# A minibinder interface with UPF0250 protein CL693_17275

The target is UPF0250 protein CL693_17275, from Pseudomonadota.

Target sequence: MSDLINGSGQKVVGSSEQEPPKIEFPCKDYPVKVMGDSGNDFHAFALEVMERHAPGLDQARITVKGSRNGRFQSITFLITATGPEQLQALHQELSASPMTKMVL

Starting binder: SAKDREYMFFADFINDFLNNPGAVNSLLKTFKDAGLVDEYKQAMKLVADLRELRRKTMKGGDLSGFAKALKERPELVDLFFRLIDIAEAND

This is the structural model for those sequences.
């Protein structure tokens, strides 16, 4: 499951009469939140994908939420978003894993 | 407690989901495109119910009221994750 991003970097919104503001690229500190299986396998997978699409992301700013006994974890990456193609590619690749439940 | 921390996790994730119109619309579109009419109706109702529950219980960005309300109605959280699983299988 991933957001639809149009050619100007906007998320597609079906419930508003007004068009949302356009995202200007590059966009620093753009959050990508990924929920999936607890444990190191999912974390390592998500990190590998995000580092390839957003080289130089600051690993110290990655946040992880969830309980150690919980089924799921949520990982938030802060990246410099360089364009809609980058965001579509990372969303698609993250979502392709059966370990991934949702990408926001 | 461990259960309270778990429902804070659910509240936090669901709050971010509800604040992401693209994610909400993508979930609904997956069911519509797959012809999953019952799941589409359930998702529409669930999103509305979660938004109303959040509106009634969240104060000033503090999710603890929303988390407590979700803990008292775990069927909403269960349905949320079940609908995500169904959508993933049809993506």

All structures and binding outcomes here are predicted by computation, not measured.

## The hydrophobic patch around target M35 and its flanking lysines

The first swap, F81M, replaces a ring on binder helix 5 that rests against target M35 and F72. Introducing it greatly increases predicted affinity. The methionine keeps both partners, while the binder repositions and its F17 reaches target L104. A slimmer, flexible side chain probably lets the surfaces fit together better. This variant becomes the template, the best design so far and the basis for the next swap.

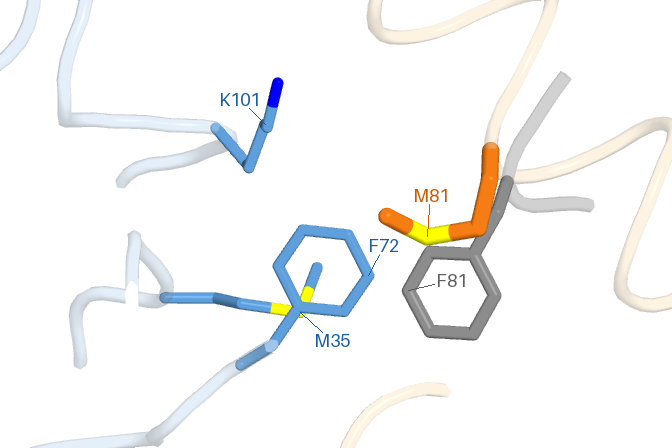
F81M beside target M35, F72 and K101, with the old side chain in gray, the new one in orange and target residues in blue. Here and below, any dashes link polar atoms that lie close in one sampled model; only those that persist from model to model count as bonds in the text.

F13D puts an acid on binder helix 1, where the phenylalanine lies against target K33, M35, M102 and L104. In silico, this variant's affinity falls far below the template's. No reliable bound arrangement emerges, plausibly because a short, charged group leaves the hydrophobic patch uncovered and is costly to bury. The template keeps F13.

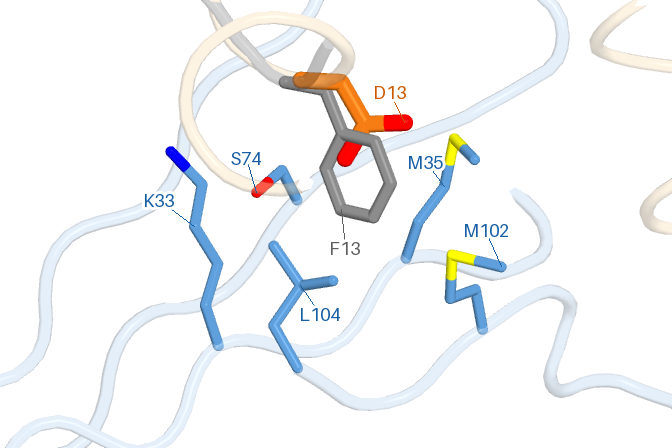
F13D laid onto the template's pose, with target K33, M35, S74, M102 and L104.

D12K reverses the charge of the neighboring binder residue, which forms salt bridges with target K33 and K65. By prediction, the swap should lower affinity sharply. The binder cannot be placed with confidence, and repulsion between the new lysine and the target's lysines is the likely cause. The swap is dropped.

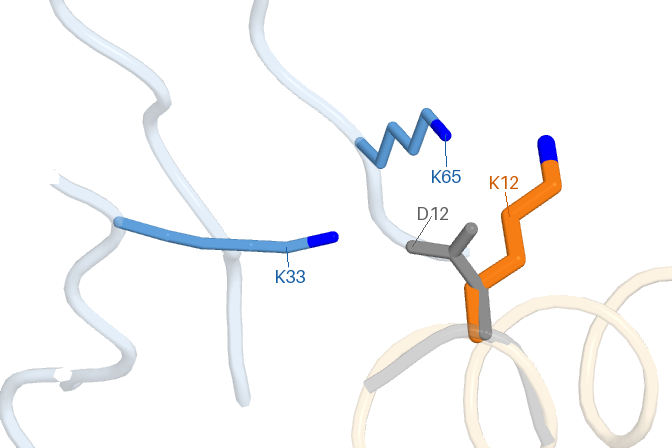
D12K laid onto the template's pose, with target K33 and K65.

## The target loops at R68 and P98

R5E reverses a charge early in binder helix 1, where the arginine contacts target S67. Introducing it increases predicted affinity. The glutamate only grazes target R68 in this model, and binder S26 picks up a contact with target M1. Removing a positive charge near target R68 may be what helps. E5 joins the template.

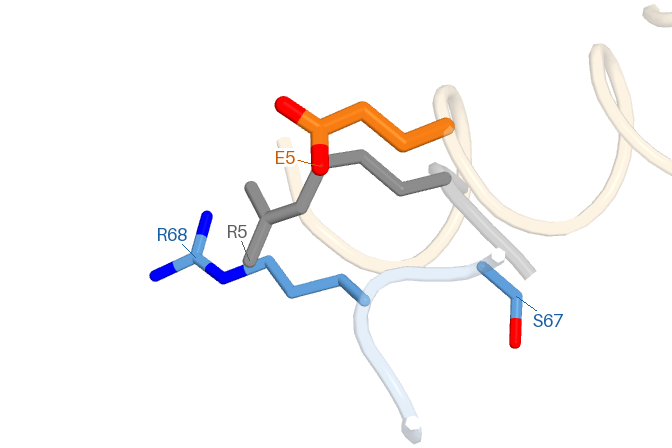
R5E with target S67 and R68.

E88K changes a glutamate on binder helix 5 that makes only glancing contact with target S95, T100 and K101 in the template. The variant's computed affinity improves over the template's. The lysine donates hydrogen bonds to the backbone of target S95, S97 and T100 and lies along P98 and T100, while binder S26 leaves target M1. Backbone carbonyls where a helix gives way to a loop are good partners for an ammonium group, which probably explains the gain. K88 is carried forward.

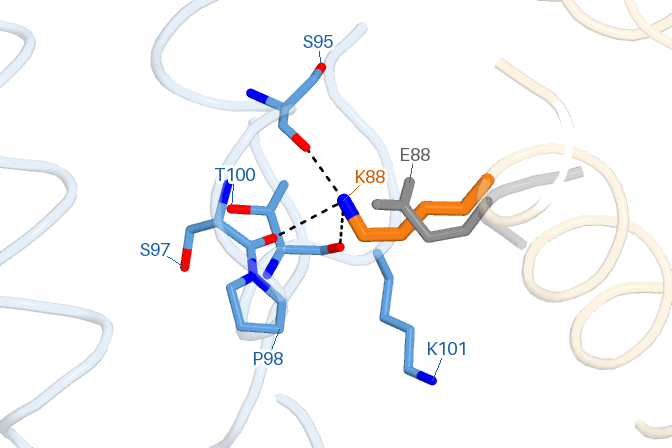
E88K with target S95, S97, P98, T100 and K101.

## The target strands at K33 and M102, and the binder's outer surface

I84V trims a carbon from a binder side chain that sits against target K101 and M102. In silico, it should leave affinity about the same. Valine reaches both residues, although binder K88 loses its packing against target P98 and T100. The smaller branched side chain seems sufficient, but the template keeps I84.

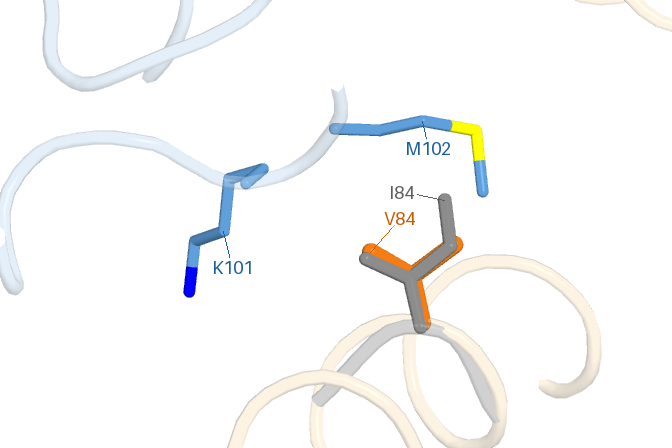
I84V with target K101 and M102, the old binder laid onto the new pose.

D16F places a ring on binder helix 1, where the aspartate lies against target K33 and pairs with its charge. Introducing it decreases predicted affinity. The phenylalanine touches target P31, K33 and L104, but the salt bridge is gone and the binder moves. Binder E5 loses its contacts with target S67 and the R68 backbone, and binder K88 leaves target P98. The added nonpolar contact apparently cannot repay these losses, so D16 stays.

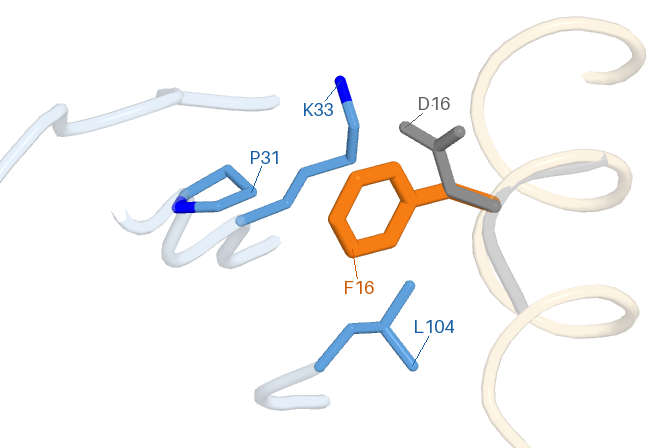
D16F with target P31, K33 and L104, the old binder laid onto the new pose.

G65K adds a side chain to binder helix 4, where the glycine has no lasting contact with the target. The variant's modelled affinity is on par with the template's. The lysine finds no steady partner either, presumably lying too far from the interface. Binder E5 loses its hydrogen bond to the target R68 backbone at no evident cost. The swap is not kept.

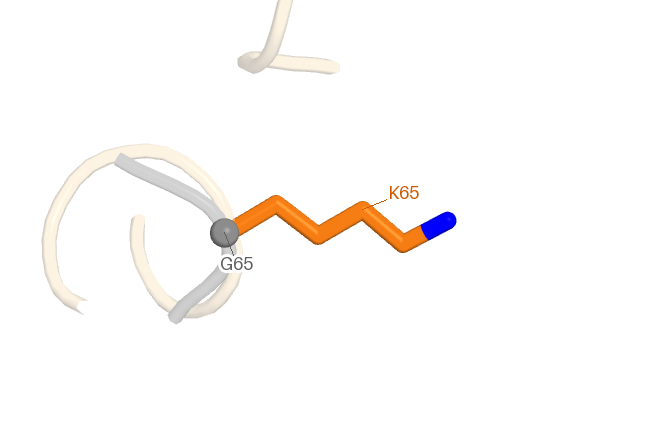
G65K on the binder, with no target residue near enough to draw.

## Target K65, F72 and the loop between them

D12T removes the binder charge that pairs with target K33 and K65. The swap is expected to lower affinity. Threonine merely brushes target K65 and forms neither salt bridge, suggesting that a small polar group cannot stand in for the carboxylate. The template keeps D12.

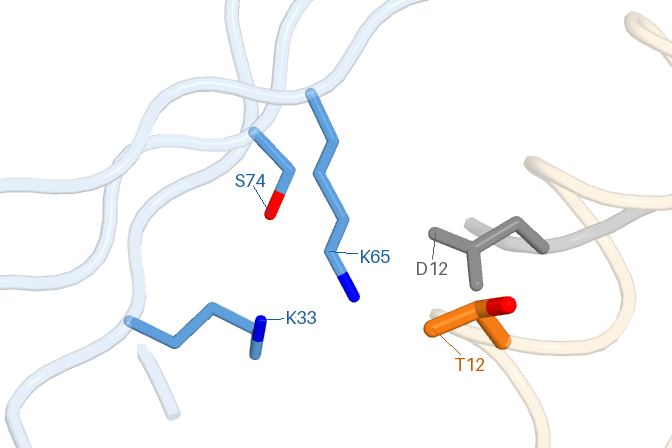
D12T with target K33, K65 and S74.

M81E puts an acid where the binder's methionine now contacts target M35, F72 and K101. Introducing it decreases computed affinity. The glutamate trades those contacts for a salt bridge with target R71, and the binder shifts. Binder E5 loses its hydrogen bond to the target R68 backbone, and binder K88 its packing against target P98 and T100. Nonpolar contact appears to be worth more here than an ion pair, and M81 stays.

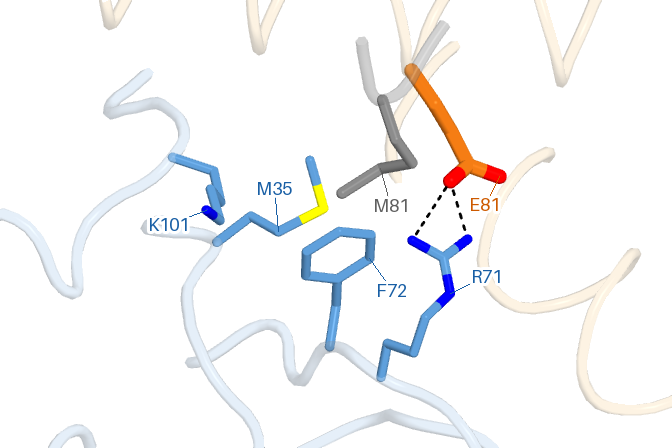
M81E with target M35, R71, F72 and K101.

E5S shortens a binder residue that, in the current template, touches target S67 and holds target R68 through a salt bridge and a backbone hydrogen bond. In silico, the variant's affinity roughly matches the template's. Serine keeps only the hydrogen bond. The earlier gain at this position therefore probably owes more to losing arginine than to adding an acid. The template retains E5.

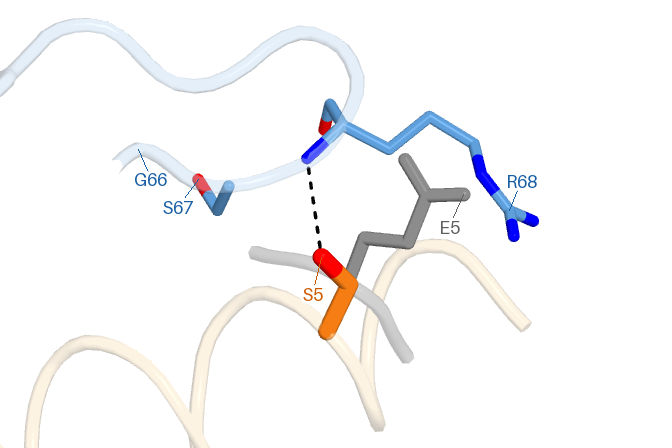
E5S with target G66, S67 and R68.

## The face of the target's sheet

F13L exchanges the binder ring that spans target K33, M35, S74, M102 and L104 for a smaller aliphatic group. By prediction, this should lower affinity. Leucine reaches only target M35 and M102, and the binder settles differently. Binder F9 gains target S67 and binder F80 gains target M102, while binder E5 and K88 lose some of their loop contacts. Leucine seems too small to cover the patch, and the swap is dropped.

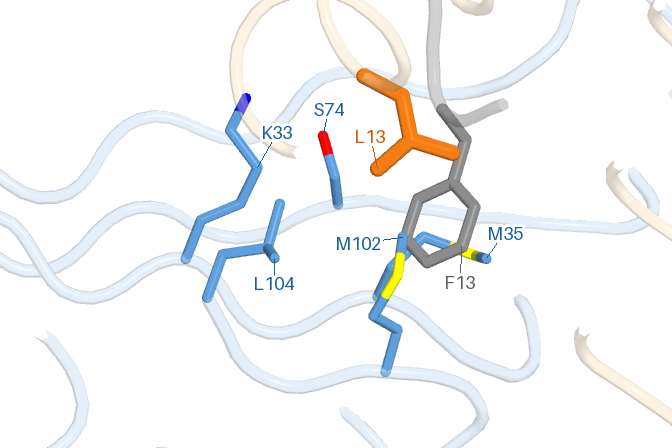
F13L with target K33, M35, S74, M102 and L104.

F17A removes the ring one turn along binder helix 1, which rests on target M102 and L104. Introducing it leaves predicted affinity essentially unchanged. Alanine still touches target L104 but gives up M102, a loss that may be tolerated because binder F13 and I84 also cover that methionine. The template keeps F17.

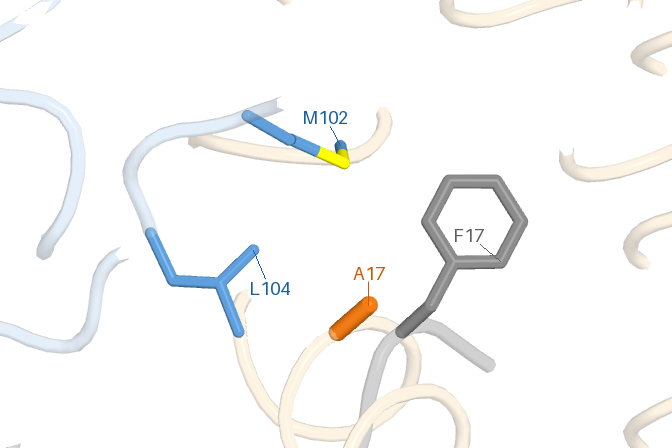
F17A with target M102 and L104.

F13P puts proline in place of the binder ring contacting target K33, M35, S74, M102 and L104. The variant's computed affinity drops far below the template's. There is no trustworthy complex from which to read contacts. Proline lacks the amide hydrogen that a helix relies on, so it probably distorts helix 1 as well as vacating the patch. It is not kept.

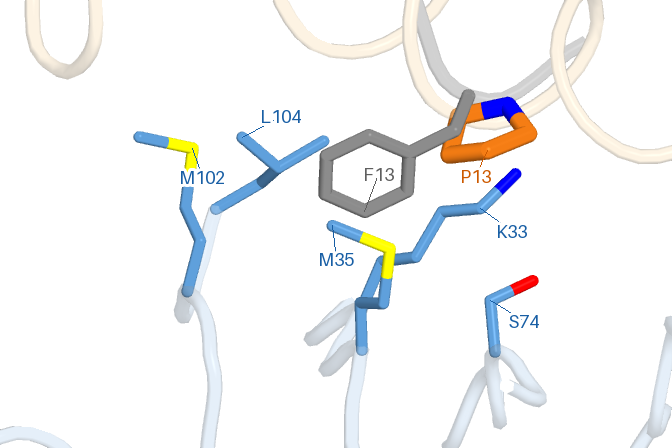
F13P laid onto the template's pose, with target K33, M35, S74, M102 and L104.

D85T neutralizes an aspartate on binder helix 5 that forms a salt bridge with target K101. In silico, this should make little difference to affinity. Threonine hydrogen-bonds to the same lysine, while binder K88 slips off target P98. A neutral polar partner appears to be enough here. D85 stays in the template.

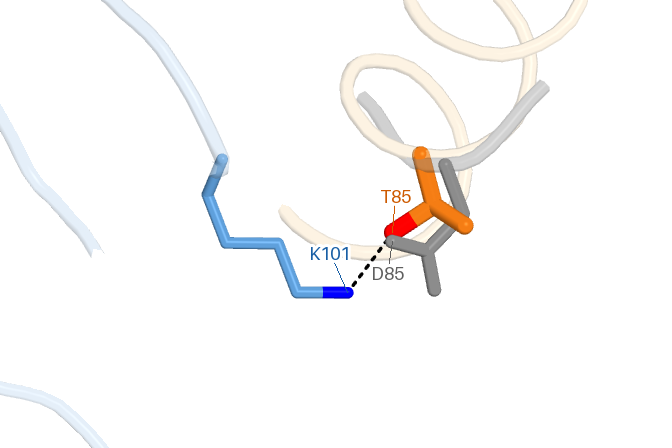
D85T with target K101.

F13M substitutes a flexible chain for the binder ring lying across target K33, M35, S74, M102 and L104. Introducing it greatly decreases predicted affinity. Methionine holds only target M35 and M102. As the binder moves, its N20 and F80 meet target L104 and M102 respectively, but packing is lost between binder D12 and target K65, binder M81 and target M35, and binder I84 and target M102. A broad, rigid ring may be needed to seat these neighbors, and the template keeps F13.

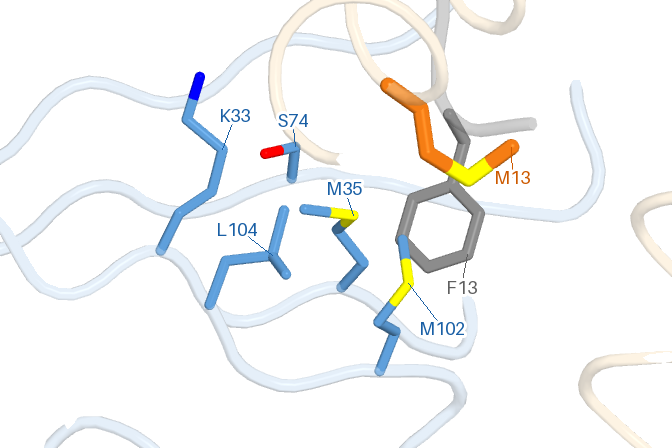
F13M with target K33, M35, S74, M102 and L104.

D12E lengthens the binder acid that bridges target K33 and K65. The variant's modelled affinity declines relative to the template's. Glutamate pairs with target K65 alone. Binder E5 also loses its hydrogen bond to the target R68 backbone, and binder K88 its packing against target P98 and T100. Since the charge is the same, aspartate's shorter reach probably positions it better between the lysines. The swap is not kept.

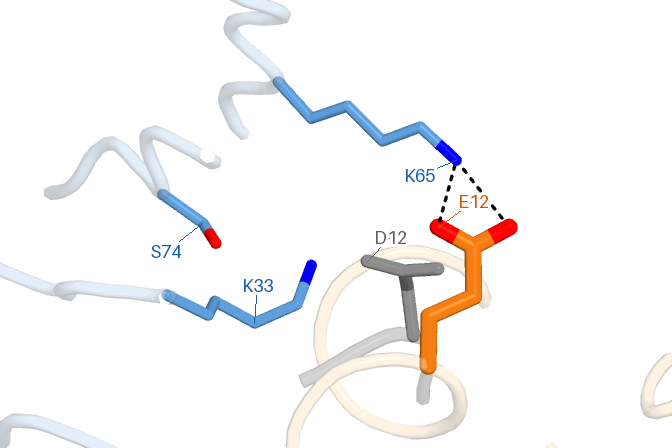
D12E with target K33, K65 and S74.

## The whole interface

The best design carries R5E, F81M and E88K. Its interface is modelled with confidence, and its predicted binding is far better than that of the starting binder.

Final binder: SAKDEEYMFFADFINDFLNNPGAVNSLLKTFKDAGLVDEYKQAMKLVADLRELRRKTMKGGDLSGFAKALKERPELVDLFMRLIDIAKAND

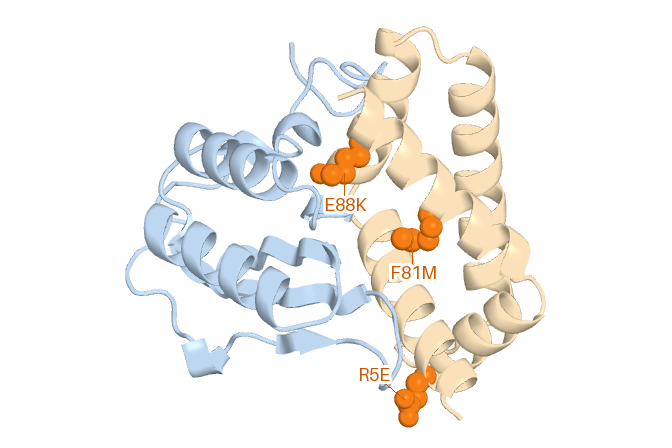
The final complex, with the target in pale blue, the binder in pale orange and side chains that differ from the start as orange spheres.

The predictions favor a binder whose helices 1 and 5 cover target M35, F72, M102 and L104 with nonpolar side chains. Binder position 13 prefers phenylalanine to every replacement tried, while position 81 prefers flexible methionine to either phenylalanine or glutamate. Binder F9 also makes broad contact, although no variant tests it.

Around this patch, the predictions favor aspartates at binder positions 12 and 16 facing the target's lysines, with length as well as charge mattering at 12. They also favor lysine at binder position 88, reaching the backbone of target S95, S97 and T100, and glutamate or serine at binder position 5. The binder tolerates alanine at 17, lysine at 65, valine at 84 and threonine at 85, each tested singly.

By the same predictions, the binder should avoid positive charge at 5 or 12, loss of the acid at 12 or 16, an acid at 13 or 81, and proline or an aliphatic substitute for the ring at 13.